The target, a nucleosidase from Kocuria: MTALLVIAAHPAETAYLPPDTDVVLTGIGMSRAATVTTRAIMERAPREEDRQDLTVVNLGSCGGLKPGADGIFEPSTVLNRDIDADLMRAMGSAPDDIIELREVGQAGDGSVLATGDSFVAGGPARDALIRRADLVDMEGFAIAVACRELGVALRMVKHVSDDAGDQALEWDDRVDASARALAQWLAAYRAGEASA

The starting design, an 80-residue minibinder: GIEVEFETKEELKQYVKDNFEVEEEENDKIIAFFFEYKGHPFMIAFSNDSNYVEAMNSSSKPLIKVYYDEEEEVYVIKLA

The predicted pose of the binder on its target:
């Protein structure tokens, strides 16, 4: 039996999660996501041997970059869209800008999530990302880094709330759909555990 | 409070539909009923493949509890 720690950025995303769910809210962005997730793991599993019994579940909304993107995604790859990897390589540094989520126990659905601190709502930022990723968010890479560094299994679950274009500006109107879908995912996960 | 028992999952689902304004959604593993009770949003999740059932919301108040009683072989709903 593995203990679950749910990590979410915003309370609106957790509206339908049971009150006994271990939920930690990070706030938006990579700095807070990494810091708060690391602290939450260390508070629950301070010793390396305790981390085998803990799984982090990241529940969050995301933007969809491809036509028709809808519903729940469990990415296979997460990348940091804010790292200039080509420049780092040219300067002789190894960029750590891509994580294959299999490294933290998630084979995933083949999708690629691009995490960065800027909000993507169309324009050149969106156009640049279409060729590299399927999804965009502001926390996932940071949470994955925390889990990898501490040796904790991760389930990263993202619901497409918008098209990372005009719809992204309507997030407040769309987040309830994300909260419902994320709770349904968690309920399905828990139903599978109860049946085992 | 109210406590009601049902022999089948479908009877419990119908009770919830009769007593609340339910929005129904589903995936390949569960059916979810969304509604409001005493000013709080709720989801009740029903497993497609098992007797698992759970009432879910972020409130710390135990306003609704739903479960399958393995010993008595009934579904139970409790409303505060």
């Amino acid at each position: 039996m593995t203990a679950l720690l749910v990590i979410a950025a915003h309370p609106a995303e957790t509206a339908y999660l049971p009150p006994d769910t271990d939920v930690v809210l990070t706030g938006i962005g990579m700095s807070r996501a990494a810091t708060v997730t690391t602290r939450a793991i260390m508070e629950r599993a301070p010793r390396e041997e305790d981390r085998q019994d803990l799984t982090v579940v990241n529940l969050g909304s995301c933007g969809g970059l491809k036509p028709g993107a809808d519903g729940i995604f469990e990415p296979s790859t997460v990348l940091n869209r804010d790292i200039d990897a080509d420049l780092m390589r040219a300067m002789g540094s190894a960029p750590d800008d891509i994580i294959e989520l299999r490294e933290v126990g998630q084979a995933g659905d083949g999708s690629v999530l691009a995490t960065g601190d800027s909000f993507v709502a169309g324009g050149p930022a969106r156009d640049a990302l279409i060729r590299r990723a399927d999804l965009v968010d502001m926390e996932g890479f940071a949470i994955a880094v925390a889990c990898r560094e501490l040796g904790v299994a991760l389930r990263m679950v993202k619901h497409v709330s918008d098209d990372a274009g005009d719809q992204a500006l309507e997030w407040d109107d769309r987040v309830d759909a994300s909260a419902r879908a994320l709770a349904q995912w968690l309920a399905a996960y828990r139903a599978g555990e109860a049946s085992a | 409070g109210i406590e009601v028992e049902f022999e089948t999952k479908e009877e419990l689902k119908q009770y919830v539909k009769d007593n609340f304004e339910v929005e129904e959604e589903e995936n390949d593993k569960i059916i979810a009923f969304f509604f409001e009770y005493k000013g709080h949003p709720f989801m009740i999740a029903f497993s497609n493949d098992s007797n698992y059932v759970e009432a879910m919301n972020s409130s710390s108040k135990p306003l609704i509890k739903v479960y399958y009683d393995e010993e008595e072989e009934v579904y139970v709903i409790k409303l505060a």

The site had two parts: a target loop from Thr14 to Asp20, and a helical stretch from Asp176 to Ser195, where alanines sat among larger side chains such as Arg180, Gln184 and Arg190. The binder laid its strands and adjoining loops across both. All structures and outcomes here were computed rather than measured, so each effect on binding is a prediction based on a modelled interface.

The first variant, E23H, replaced a binder strand glutamate that formed a salt bridge with target Arg180. With this mutation applied, binding was predicted to go down from the starting design. The variant could not be placed reliably on the target. Histidine is mostly uncharged at neutral pH, so it was probably a poor substitute for an acid facing arginine.

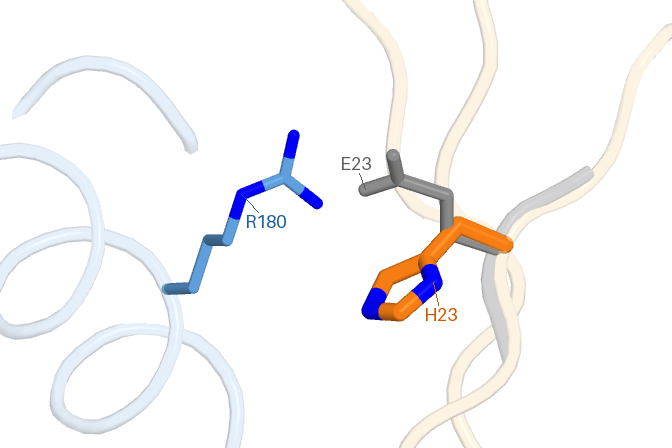
E23H beside target Arg180, with the old side chain in gray, the new one in orange and target residues in blue. Only one of the repeated predictions is pictured each time, with dashes for its possible hydrogen bonds; the text counts only contacts that most of the models share.

P41W put tryptophan in place of a binder strand proline that rested against target Tyr16. Once it was introduced, the design became a weaker binder in the prediction. No dependable bound arrangement emerged, and one possibility is that the large ring did not fit there.

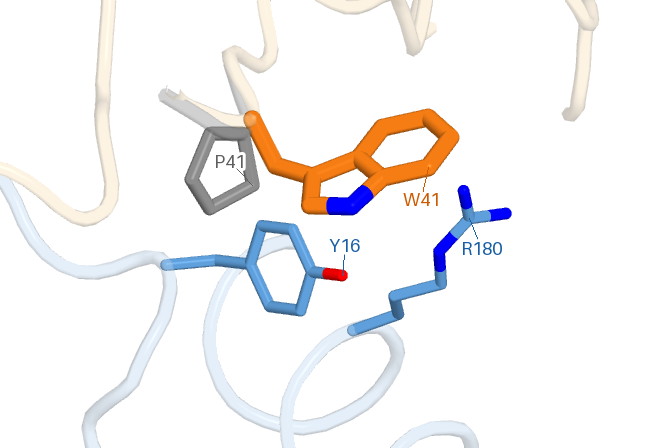
P41W with target Tyr16 and Arg180.

E25D shortened a binder strand glutamate that made a salt bridge to target Arg180 and a hydrogen bond to Gln184. Against the best design so far, still the starting one, it tied on predicted binding and was not kept. The aspartate lay against Gln184 without either polar interaction, suggesting that these mattered little at this position.

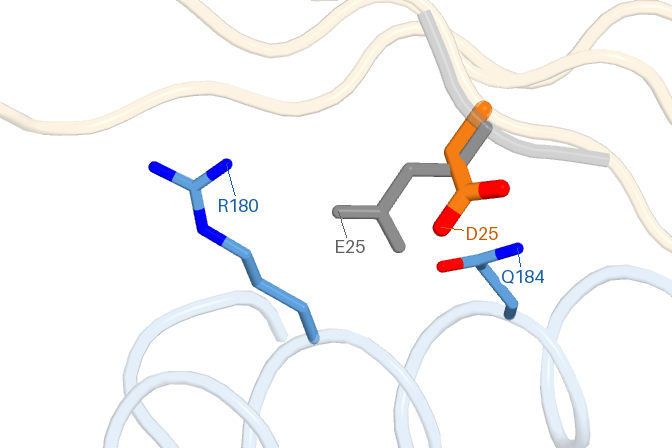
E25D with target Arg180 and Gln184.

F34A and S50P came together. Binder Phe34, on a strand, packed against target Tyr16, Arg180 and Gln184, while Ser50, in a binder loop, only grazed target Ser195. The computed verdict was that binding worsened, and the binder's placement became uncertain. Losing the ring or stiffening the loop could each have been responsible.

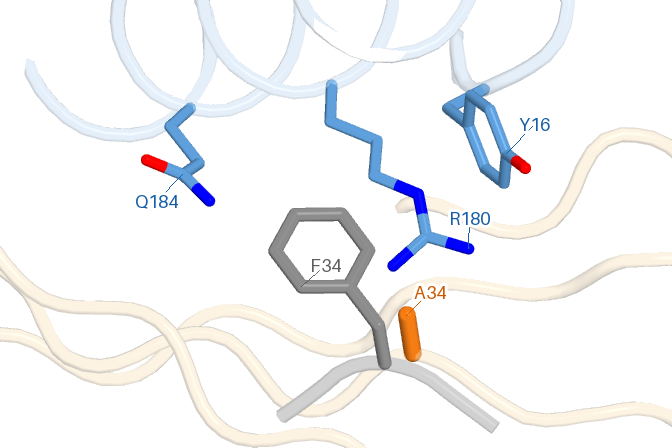
F34A with target Tyr16, Arg180 and Gln184.

F34S changed only that phenylalanine, with its contacts to target Tyr16, Arg180 and Gln184. Relative to the starting design, it was predicted to be detrimental to binding. Again no trustworthy complex emerged. Both variants with a small residue here fared poorly, which suggests that the ring was needed to span the target's loop and helix.

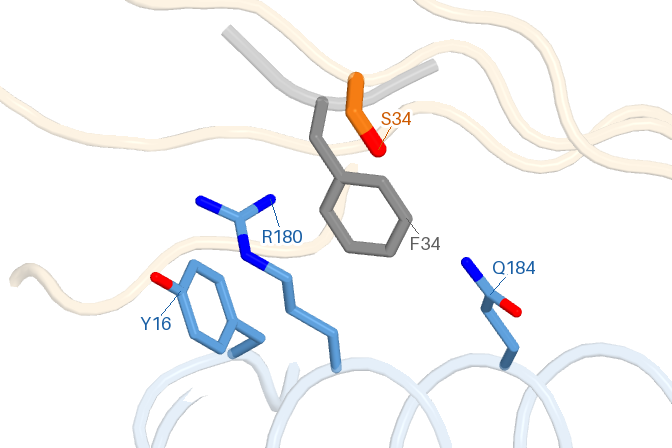
F34S with target Tyr16, Arg180 and Gln184.

S47T added a methyl group to a binder strand serine that lightly brushed target Ala191. With this mutation, binding was expected to stay flat, and the serine was retained. Threonine made the same marginal contact. Elsewhere, binder Met56 picked up packing against target Ala183, to no evident benefit.

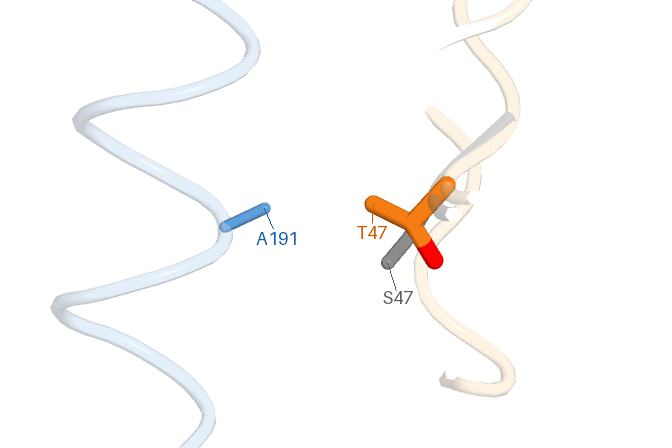
S47T with target Ala191.

Y52M and S58F changed two binder loop residues. Tyr52 lay against target Arg190 and Ala191, and Ser58 hydrogen-bonded to the backbone of target Ala15. Once both were introduced, the design was modelled as a weaker binder. Its position on the target was too uncertain to read contacts from. Removing the tyrosine ring, crowding the target loop with phenylalanine, or both might explain the result.

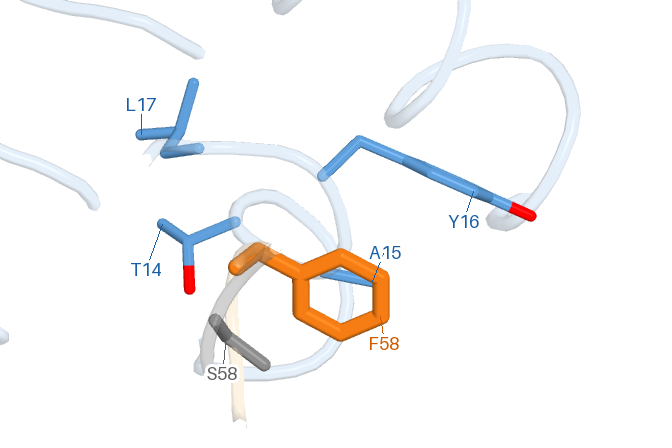
S58F, with the variant laid onto the earlier design's pose, beside target Thr14, Ala15, Tyr16 and Leu17.

P41K and N57T replaced the binder proline against target Tyr16 and a binder loop asparagine that skimmed the target from Ala15 to Pro19. Against the starting design, the pair won on predicted binding by a large margin and became the best design so far. Lys41 kept the Tyr16 packing and added a salt bridge to target Asp176, while Thr57 touched the loop as lightly as asparagine had. Lysine suits such a spot because its hydrocarbon stem can lie on a ring while its charged tip reaches an acid. The salt bridge was a plausible source of the gain, but this variant could not separate the two mutations.

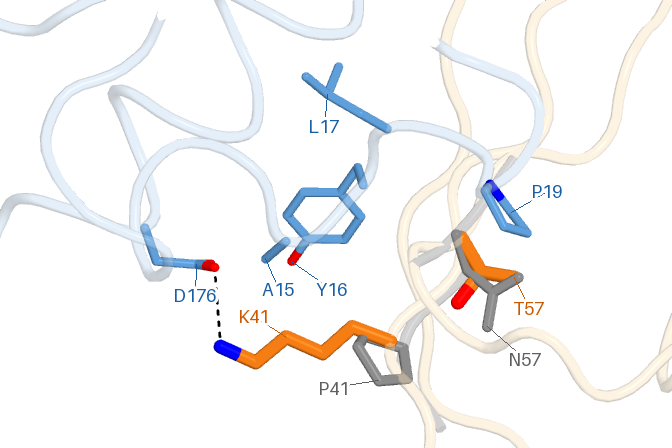
P41K and N57T with target Ala15, Tyr16, Leu17, Pro19 and Asp176.

S59A, made with Lys41 and Thr57 in place, removed the hydroxyl from a binder loop serine at the fringe of target Pro19. The verdict on predicted binding was steady, and the mutation was dropped. Alanine remained just as peripheral, so the hydroxyl apparently contributed little.

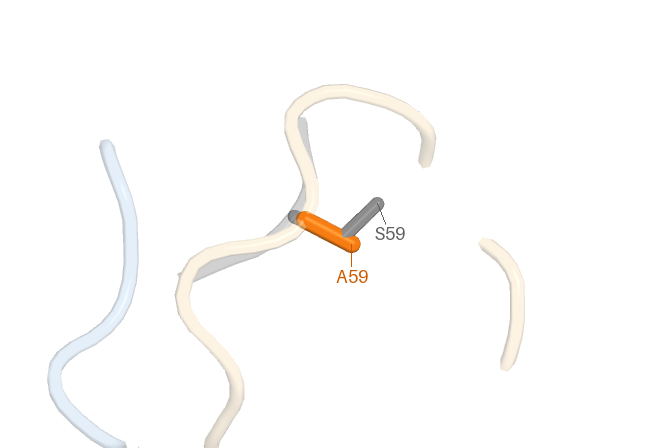
S59A, with no target residue close enough to be drawn.

I30M swapped a binder strand isoleucine that packed against target Gln184 and Ala188. Relative to the best design so far, it was computed to hurt binding. Methionine touched Ala187 and Ala188 but left Gln184, and neighbouring binder Lys29 lost its contact with Ala188. The stiffer, branched isoleucine may have seated this part of the binder better on the helix.

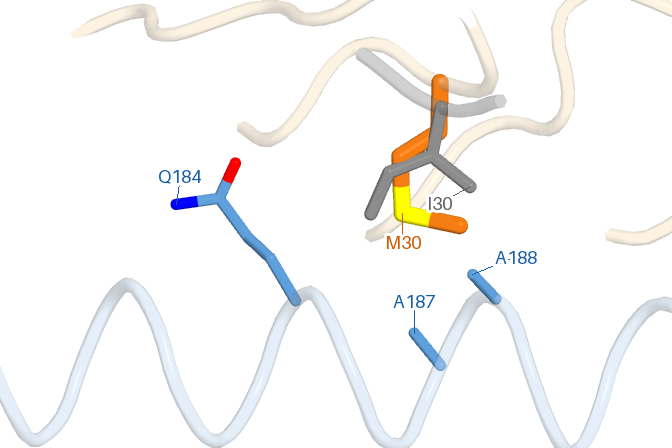
I30M with target Gln184, Ala187 and Ala188.

E54K reversed the charge of a binder strand glutamate paired with target Arg190. With this mutation applied, predicted binding fell sharply. The lysine packed against target Pro18 and formed a salt bridge with Asp20, but the Arg190 bridge was gone. The exchange was apparently unequal, perhaps because it also put a positive charge near the arginine.

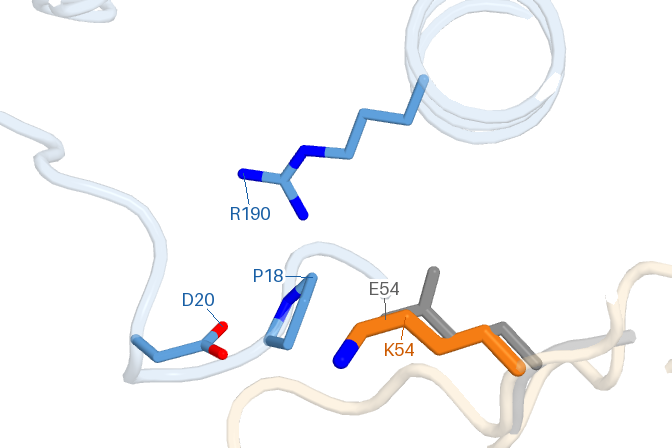
E54K with target Pro18, Asp20 and Arg190.

S50N lengthened the binder loop serine that just reached target Ser195. Once it was introduced, the design became a tighter binder in the prediction, and Asn50 joined Lys41 and Thr57 in the best design so far. The asparagine made a hydrogen bond to the backbone of target Ala191. Its amide probably spanned a gap that serine was too short to cross.

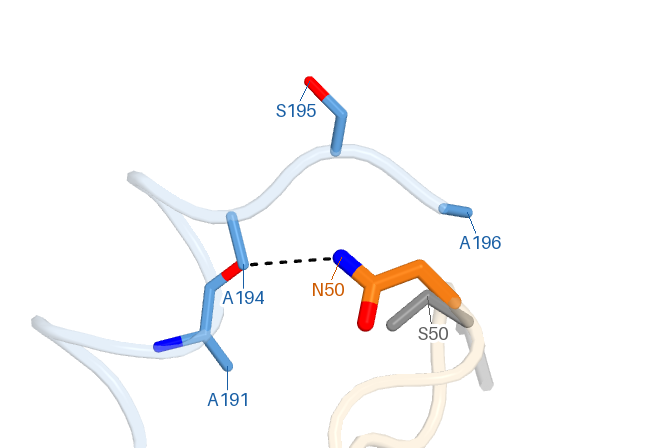
S50N with target Ala191, Ala194, Ser195 and Ala196.

T57D placed an acid where binder Thr57 made glancing contact with the target loop from Ala15 to Pro19. Against the best design so far, it lost heavily on computed binding. Aspartate brushed the same residues, but adjacent binder Ser58 lost a hydrogen bond to the Ala15 backbone. That change alone hardly explains so large a drop. An unpaired charge beside a mostly nonpolar loop may have added to the cost.

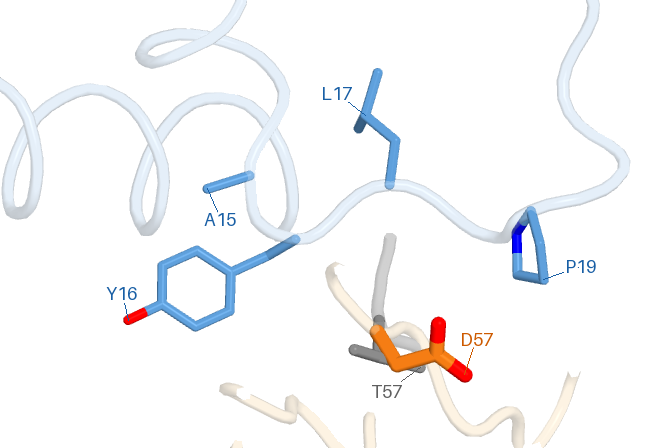
T57D with target Ala15, Tyr16, Leu17 and Pro19.

K41I replaced the binder lysine that lay on target Tyr16 and paired with Asp176. It was predicted to be strongly detrimental to binding relative to the best design so far. Isoleucine still touched Tyr16, but the salt bridge disappeared. Binder Met43 also lost contact with target Tyr16, as did binder Tyr52 with target Ala194. Taken with the proline and tryptophan results, this suggests that nonpolar packing at position 41 could not match a charge reaching Asp176.

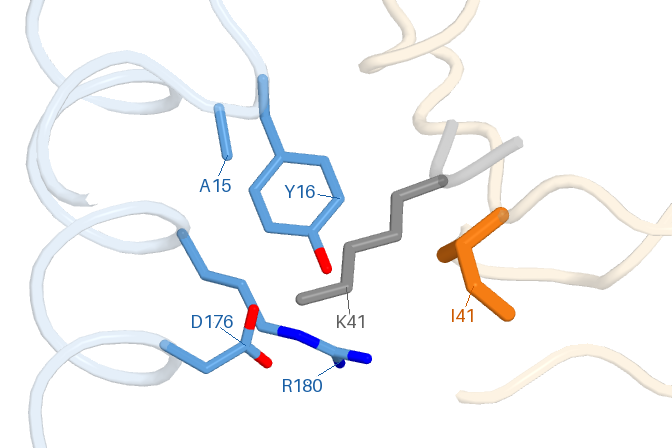
K41I with target Ala15, Tyr16, Asp176 and Arg180.

M56F exchanged a binder strand methionine, packed against target Pro18 and Ala187, for an aromatic residue. The computed verdict was improved binding, and the mutation was kept. Phenylalanine held those contacts and added target Tyr16, Leu17, Ala183 and Leu186, probably filling the nonpolar space between loop and helix more fully. Binder Glu54 gained packing against target Pro18, and binder Thr57 a backbone-to-backbone hydrogen bond with target Leu17, although binder Met43 came away from target Gln184.

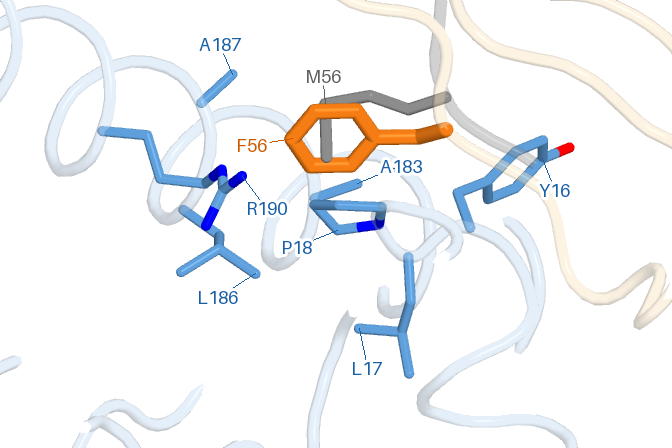
M56F with target Tyr16, Leu17, Pro18, Ala183, Leu186, Ala187 and Arg190.

The best design overall carried P41K, S50N, M56F and N57T. It was predicted to bind far better than the starting design, and its interface was modelled with confidence.

Its sequence: GIEVEFETKEELKQYVKDNFEVEEEENDKIIAFFFEYKGHKFMIAFSNDNNYVEAFTSSSKPLIKVYYDEEEEVYVIKLA

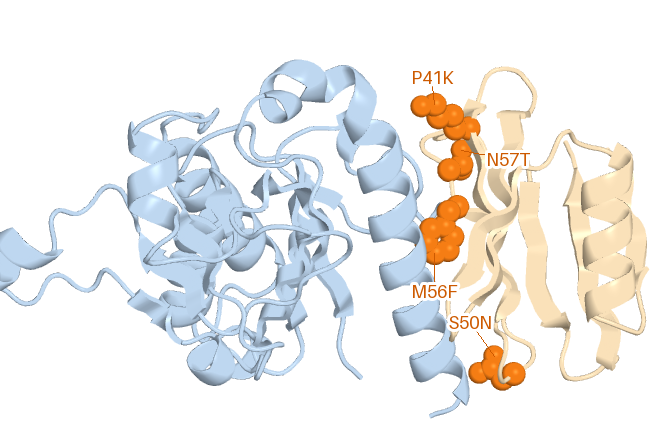
The whole final complex, with the target in pale blue, the binder in pale orange and the side chains that differ from the start as orange spheres.

Against this target, the predictions favored aromatic side chains that touched both loop and helix: binder Phe34 against target Tyr16, Arg180 and Gln184, and binder Phe56 in the nonpolar patch around target Leu17, Pro18 and Leu186. Along the helix, they preferred isoleucine to methionine at binder position 30. Around this core they favored matched charges, with binder Lys41 facing target Asp176 and binder Glu23 and Glu54 facing target Arg180 and Arg190, respectively.

At the edges, the favored design hydrogen-bonded to the target backbone through the binder's Asn50 and the backbone of its Thr57 and Ser58. Binder Tyr52 covered the end of the helix, though it was never changed alone, and binder positions 25, 47 and 59 tolerated conservative swaps. The predictions argued against shrinking Phe34, giving up the acids at 23 or 54, putting a bulky nonpolar residue at 41, or placing an acid at 57.